Engineer: The target is a DUF86 domain-containing protein from Cyanophyceae.

Target sequence: MNRDKSSLLDIFNAANRVLQFAKGMDKSVLATNEEKQSAILYQIIIIGEATKRLSPEFRSQYPEIPWKDIAGMRDILVHQYDKINATTLWDVVEKDIPELLELLNCLFPDFR

Starting binder: SPDGSIDAQLRRFLLLIALVLYAIIAAAGLPPADRAQRIFERRLGEHGSRRMRRIYRRVRRRVRRRARERRRQ

This is the structural model for those sequences.
């Protein structure tokens, strides 16, 4: 079963939802909208959970990747999300998430 | 920002996710593997720590070894 494709699709959809939630916003608007901040952070948690579901076969091929750090980020976000500053969250929306989508588009070039 | 802060941890987390995606694309031998490498290296240059650069070099070496093994099969 190629559940890795399903996990990668979940990452793709969550990354797109981040951009959709932030559509039309700028940094100052996002900084005052706690509802949207929470929605975006939840999608980032989903990205982490989907990455954790990648197969043991794949993960064992790359022991250099700190899989434990990836797996633990959910707990950090759940307990400390209110300490992420608005500048960081805006940079995530503006730079990090688009970068992830550039890579995901290499995987899904003709998504229908 | 401090490396131990939650802000730094979030940025490192997303960079690790990008590294995973690069490894998947490159290991699969997909046509855009060179593009994926350039995308990741650009981000690593902007925000990568010394530790992240070391991790990336090891992953890249492993990806290249696996590519050679595929050609021999």
């Amino acid at each position: 079963m190629n559940r890795d494709k399903s996990s990668l699709l979940d990452i793709f959809n969550a990354a797109n939802r981040v951009l959709q939630f932030a559509k039309g916003m700028d940094k100052s608007v996002l900084a005052t909208n706690e509802e949207k901040q929470s929605a975006i952070l939840y999608q980032i948690i989903i990205i982490g959970e989907a990455t954790k579901r990648l197969s043991p076969e794949f993960r064992s091929q790359y022991p250099e990747i700190p899989w434990k750090d990836i797996a633990g980020m959910r707990d950090i976000l759940v307990h400390q999300y209110d300490k992420i500053n608005a500048t960081t969250l805006w940079d995530v929306v503006e730079k990090d998430i688009p970068e992830l989508l550039e890579l995901l588009n290499c995987l899904f070039p003709d998504f229908r | 920002s401090p490396d131990g802060s939650i802000d730094a941890q979030l940025r490192r987390f997303l960079l690790l996710i990008a590294l995973v995606l690069y490894a998947i694309i490159a290991a699969a031998g997909l046509p855009p593997a060179d593009r994926a490498q350039r995308i990741f290296e650009r981000r690593l240059g902007e925000h990568g720590s010394r530790r992240m650069r070391r991790i990336y070099r090891r992953v890249r070496r492993r990806v290249r070894r696996r590519a050679r093994e595929r050609r021999r099969q």

Analyst: All the structures and outcomes here are model predictions, not experimental results.

Engineer: Is the binder's D7E variant affinity-enhancing, affinity-reducing or neutral?

Analyst: Neutral, as predicted. D7 hydrogen-bonds to target T88 and the backbone of N85. The longer glutamate still touches both and bonds to N85, but loses the T88 bond. The starting design remains the running best.

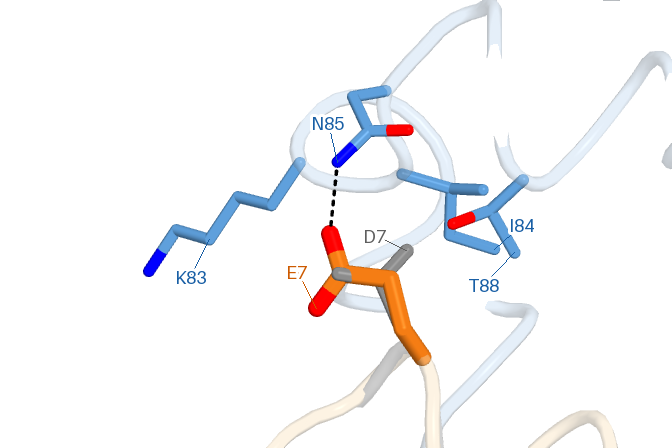
D7E near target N85 and T88, with the old side chain gray, the new one orange and target residues blue. The close-ups each come from a single predicted structure, whose polar contacts are dashed; the text follows the consensus of the predictions, so the two can differ.

Engineer: Would R11N compromise the binder's hold?

Analyst: Unlikely; the predicted hold stays about the same. R11 forms salt bridges with target D91 and D96, while asparagine only grazes T88 and D96. Those bridges seem dispensable, and the swap is left behind.

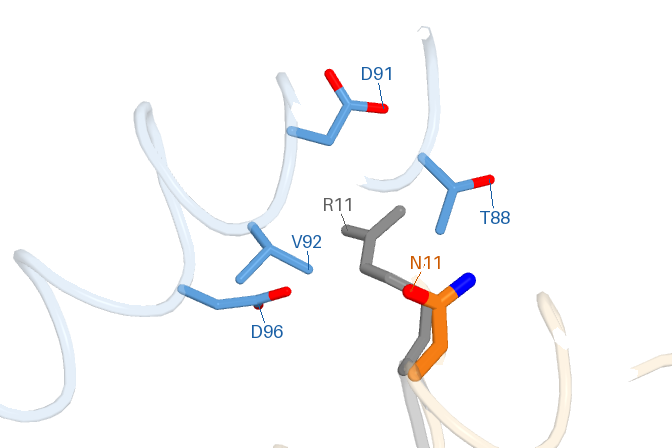
R11N with target T88, D91 and D96.

Engineer: How does R42S affect the bound state?

Analyst: The modelled bound state is essentially unaltered. Serine gives up the salt bridge to target E102 and finds no lasting partner. Water competes for exposed charges, which may explain why so little is lost. R42 stays.

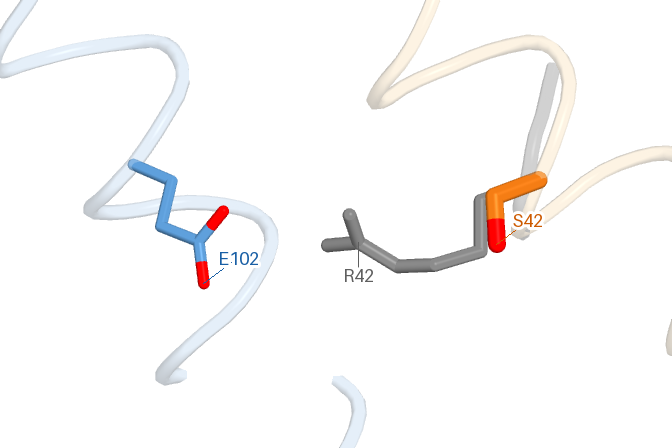
R42S with target E102.

Engineer: Does I17L make the binder stick better?

Analyst: No, predicted binding stays roughly where it was. I17 rests against target I47, T51 and L100. Leucine keeps L100 and reaches I11, while binder F13 picks up I47. One hydrophobic arrangement apparently substitutes for another, and I17 stays.

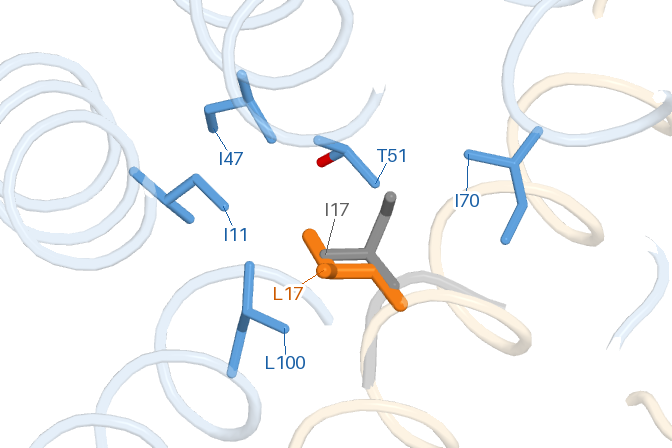
I17L among target I11, I47, T51 and L100.

Engineer: How would you classify I17S?

Analyst: Affinity-reducing, by prediction, so it is dropped. Serine scarcely reaches target I47, T51 and L100. Since leucine is tolerated, this site probably needs nonpolar bulk, which a small hydroxyl-bearing side chain cannot supply.

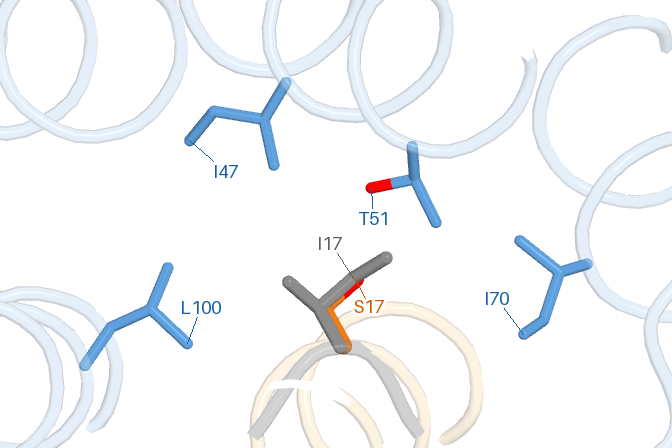
I17S with target I47, T51 and L100.

Engineer: Would R43M loosen the hold?

Analyst: Unlikely; the hold is predicted to tighten, and this becomes the running best. R43 forms salt bridges with target D96 and E99, whereas methionine simply lies against E99. The contacts alone don't explain the gain. Perhaps the bridges fail to repay the cost of stripping water from arginine.

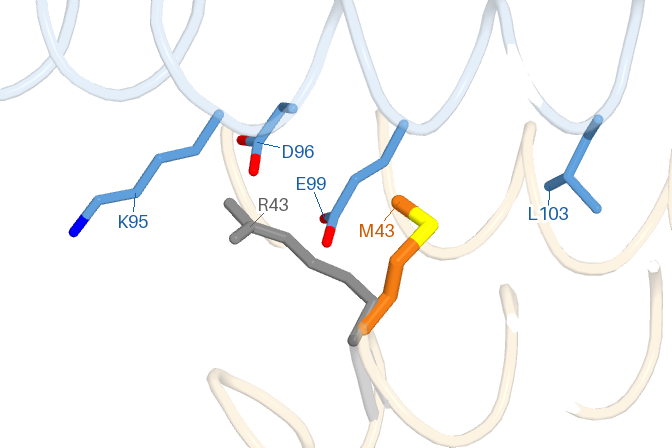
R43M with target D96 and E99.

Engineer: What do V20A, L21E and A36L together do to the bound state?

Analyst: They are predicted to destabilise it. A20 keeps target W67 but loses I65. E21 keeps L104 but loses L100 and L103, while L36 settles against C106. A charge among leucines and a shrunken hydrophobic side chain are both plausible costs, but neither is isolated. None is kept.

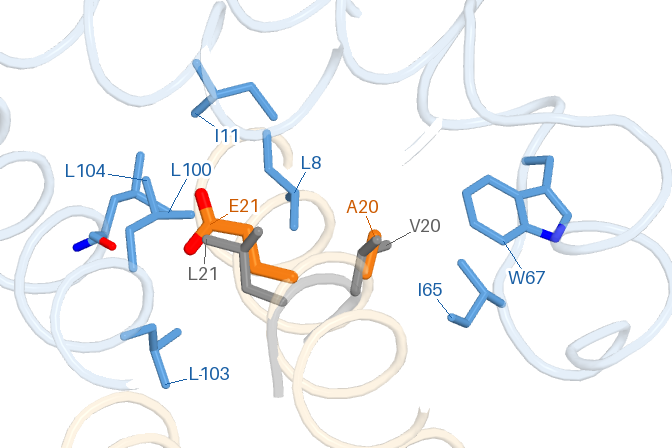
L21E and V20A with target I65, W67, L100, L103 and L104.

Engineer: Do R11H, A18F and R62H together improve binding?

Analyst: No, predicted binding is about level. H11 touches target T88 without arginine's salt bridges. H62 keeps the bond to the target's Q61 backbone but loses the E64 bridge. F18 covers target D96, E99, L100 and L103, far more than alanine reaches. Gains and losses may cancel, and the running best stands.

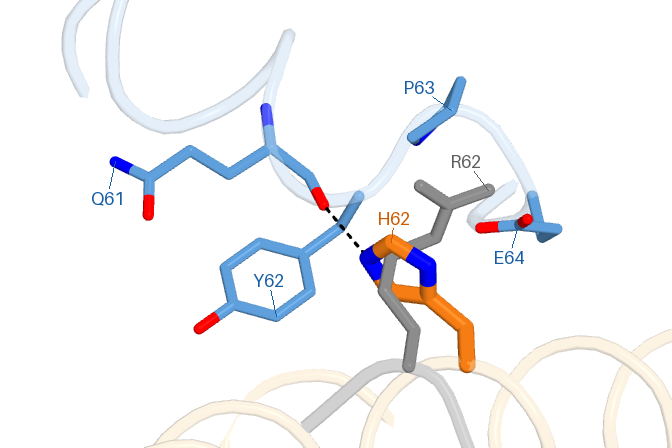
R62H beside target Q61, Y62, P63 and E64.

Engineer: How would you class A18L, A23L and R51A combined?

Analyst: Strongly affinity-reducing in the prediction, so all are dropped. L18 contacts target E99, L100 and L103, and L23 adds I65 to alanine's contact with Y62. A51 loses the salt bridge to target D69. Crowding or that lost bridge could be responsible, but the swaps can't be separated. Extra contacts evidently don't guarantee a better fit.

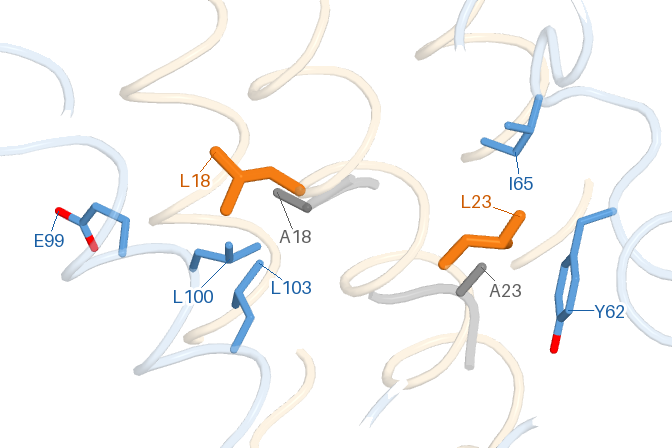
A18L and A23L with target Y62, I65, E99, L100 and L103.

Engineer: Would D7N, L10V and A36V compromise the hold?

Analyst: Yes, the predicted hold weakens. N7 preserves the hydrogen bonds to target N85 and T88, and V36 meets L103 and C106. V10 keeps target L77 and I84 but loses leucine's reach to I44 and V92. That thinner packing is a possible cause, though untested alone. The running best is unchanged.

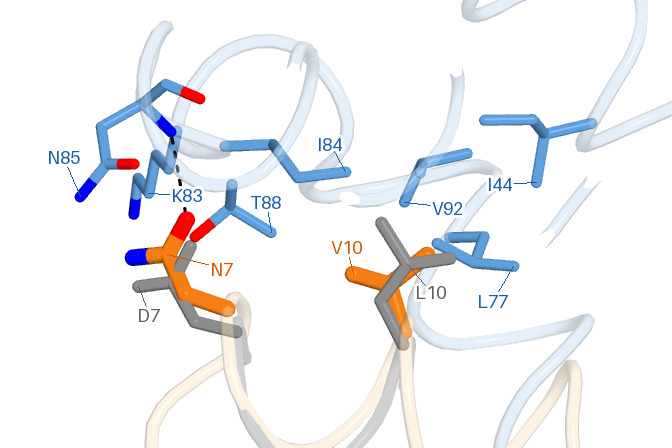
L10V and D7N with target I44, L77, I84, N85, T88 and V92.

Engineer: What is the impact of V63L on the bound state?

Analyst: It is essentially unaltered in the model. Either side chain leans on target Y62, and with leucine, binder A23 loses touch with that ring. The added bulk finds no new partner, so V63 stays.

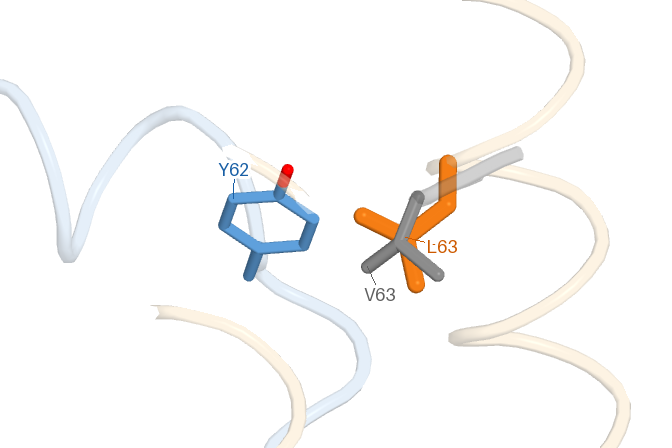
V63L beside target Y62.

Engineer: Does L19A help the binder stick?

Analyst: No, predicted binding gets worse. L19 lies against target I65, which alanine hardly reaches. Covering that hydrophobic loop residue appears to matter, although lost packing within the binder could contribute. L19 stays.

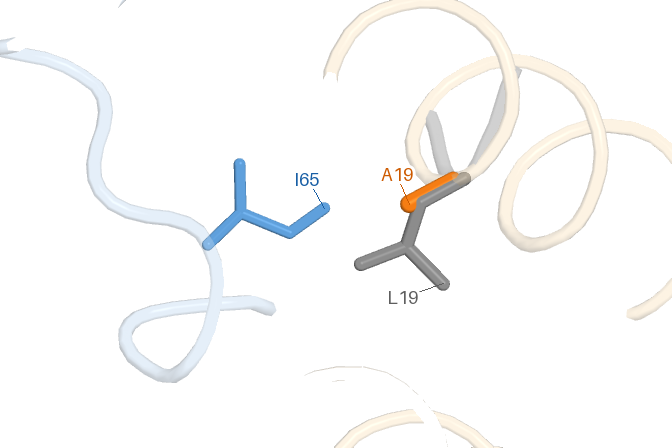
L19A beside target I65.

Engineer: Is A18E enhancing, reducing or neutral?

Analyst: It is predicted to reduce affinity and is dropped. Alanine only brushes target L100 and L103. Glutamate makes fuller contact, but brings its negative charge close to target D96 and E99. Repulsion is the likely cost, since bulky, uncharged phenylalanine is tolerated here in one combination.

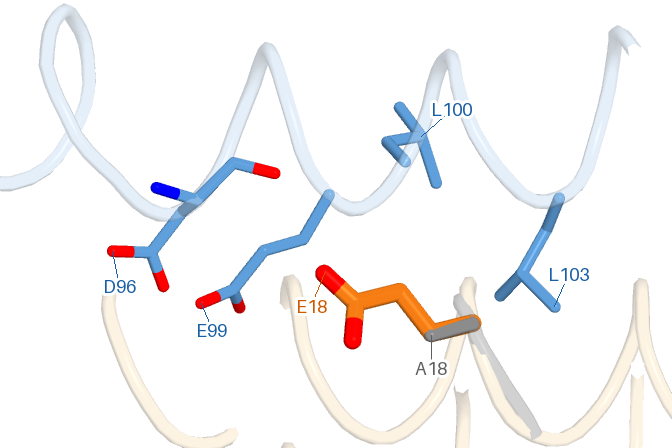
A18E with target D96, E99, L100 and L103.

Engineer: Would R11H, I24A and P32S together weaken the hold?

Analyst: Unlikely; the predicted hold tightens, and all three join R43M in the running best. H11 replaces arginine's salt bridges with a hydrogen bond to target D96, while touching T88 and D91. A24 still meets target L8 and F58 despite its smaller size. S32 keeps proline's contact with target C106 and adds a hydrogen bond to its backbone. No swap can take sole credit, and R11H also appears in an earlier neutral variant.

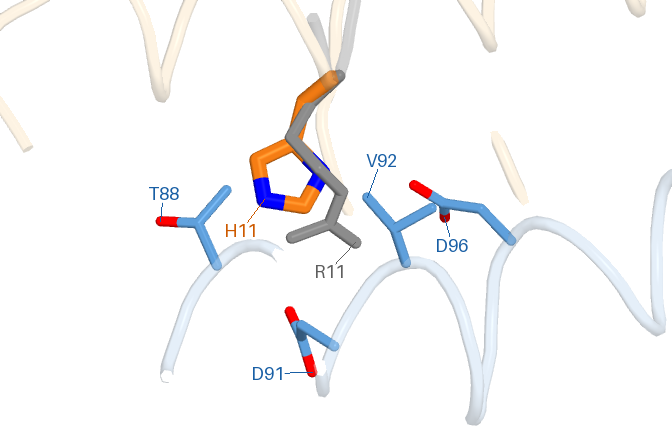
R11H with target T88, D91 and D96.

Engineer: How does L21V affect the bound state?

Analyst: The computed bound state hardly changes. Valine loses target L100 but keeps L103 and L104. A smaller side chain seems acceptable here if it remains hydrophobic. L21 stays.

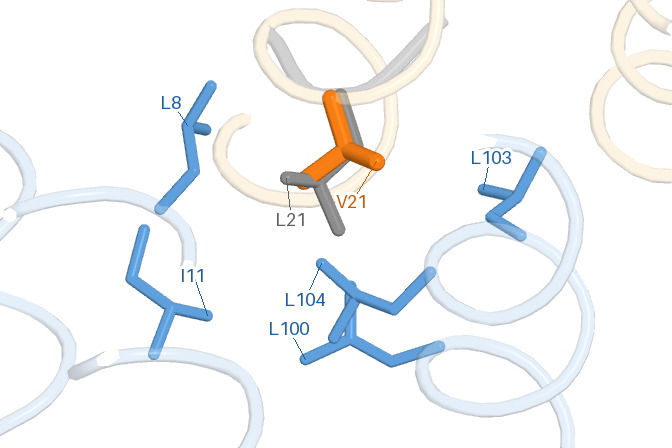
L21V with target L100, L103 and L104.

Engineer: Do D7E, I17L and L19K together make it stick better?

Analyst: No, predicted binding is far worse, and all are dropped. The binder has no reliable placement, so the new contacts can't be read. Beforehand, D7 bonds to target N85 and T88, I17 meets I47, T51 and L100, and L19 covers I65. D7E and I17L are each neutral on the starting design, so suspicion falls on putting lysine beside hydrophobic I65. A combined effect remains possible.

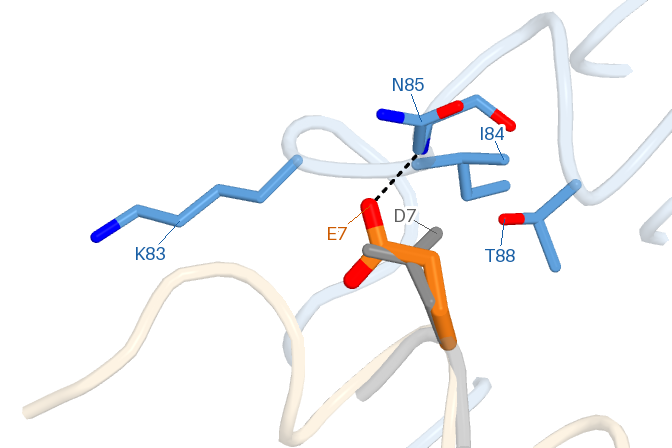
D7E with target K83, I84, N85 and T88.

Engineer: How would you classify I39T?

Analyst: Neutral in the prediction. I39 sits against target E102 and L103. Threonine keeps L103, touches E99 and hydrogen-bonds to E102, while binder R35 loses its bridge to E102. This looks like an even trade on a partly polar surface, so I39 stays.

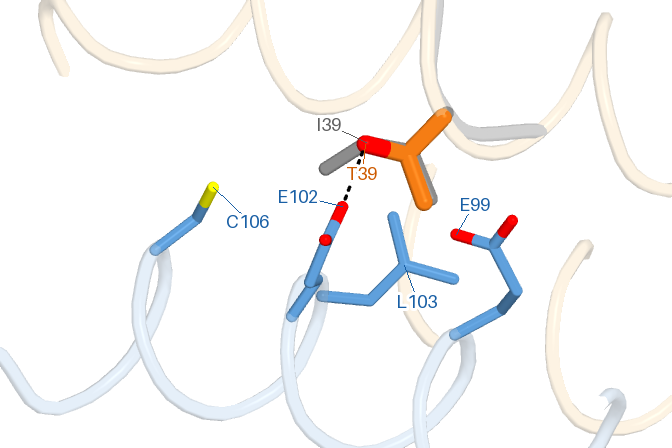
I39T with target E99, E102 and L103.

Engineer: Would R12H compromise the hold?

Analyst: Unlikely; the predicted hold is much the same. Both side chains rest against target M73, a contact that apparently doesn't need arginine's charge. R12 stays.

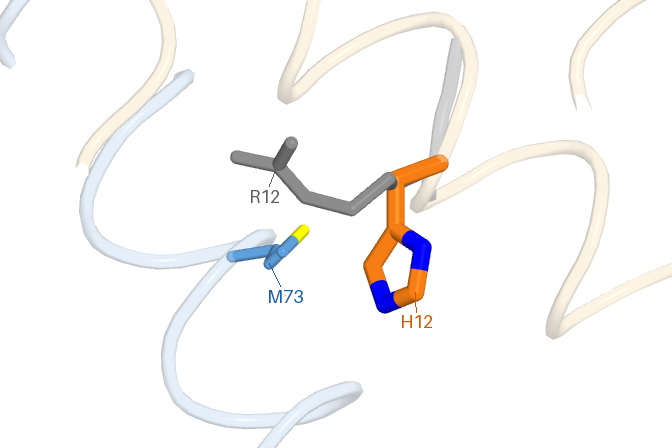
R12H beside target M73.

Engineer: Which design is best overall?

Analyst: The one carrying R11H, I24A, P32S and R43M. It is predicted to bind better than the start, with a confidently modelled interface.

Final binder: SPDGSIDAQLHRFLLLIALVLYAAIAAAGLPSADRAQRIFERMLGEHGSRRMRRIYRRVRRRVRRRARERRRQ

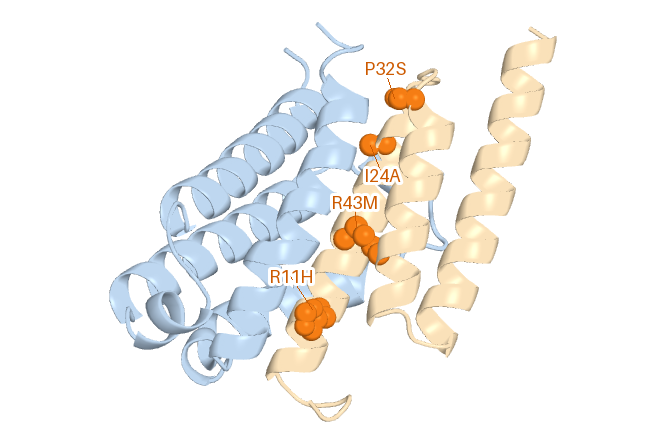
The whole final complex, with the target pale blue, the binder pale orange and the side chains that differ from the start as orange spheres.

Engineer: What does this target want from a binder?

Analyst: The predictions favor a hydrophobic face along the binder's first helix. The clearest needs are isoleucine or leucine at 17, facing the target's I47, T51 and L100 patch, and a sizeable nonpolar side chain at 19, against I65. Binder L10, F13, L14, V20, L21 and I25 extend that face, though of these only 21 is changed alone, and it accepts valine.

Around it, the predictions favor methionine over arginine at 43, beside target E99. They also favor binder H11, A24 and S32 as a set, with the histidine bonding to target D96 and the serine to the C106 backbone. Binder D7 supplies hydrogen bonds to target N85 and T88, while the salt bridges from 11 and 42 appear optional.

The things to avoid are serine at 17, alanine at 19, and a negative charge at 18 near target D96 and E99. Charges at 19 or 21 also look unfavorable, though that evidence comes only from combined swaps.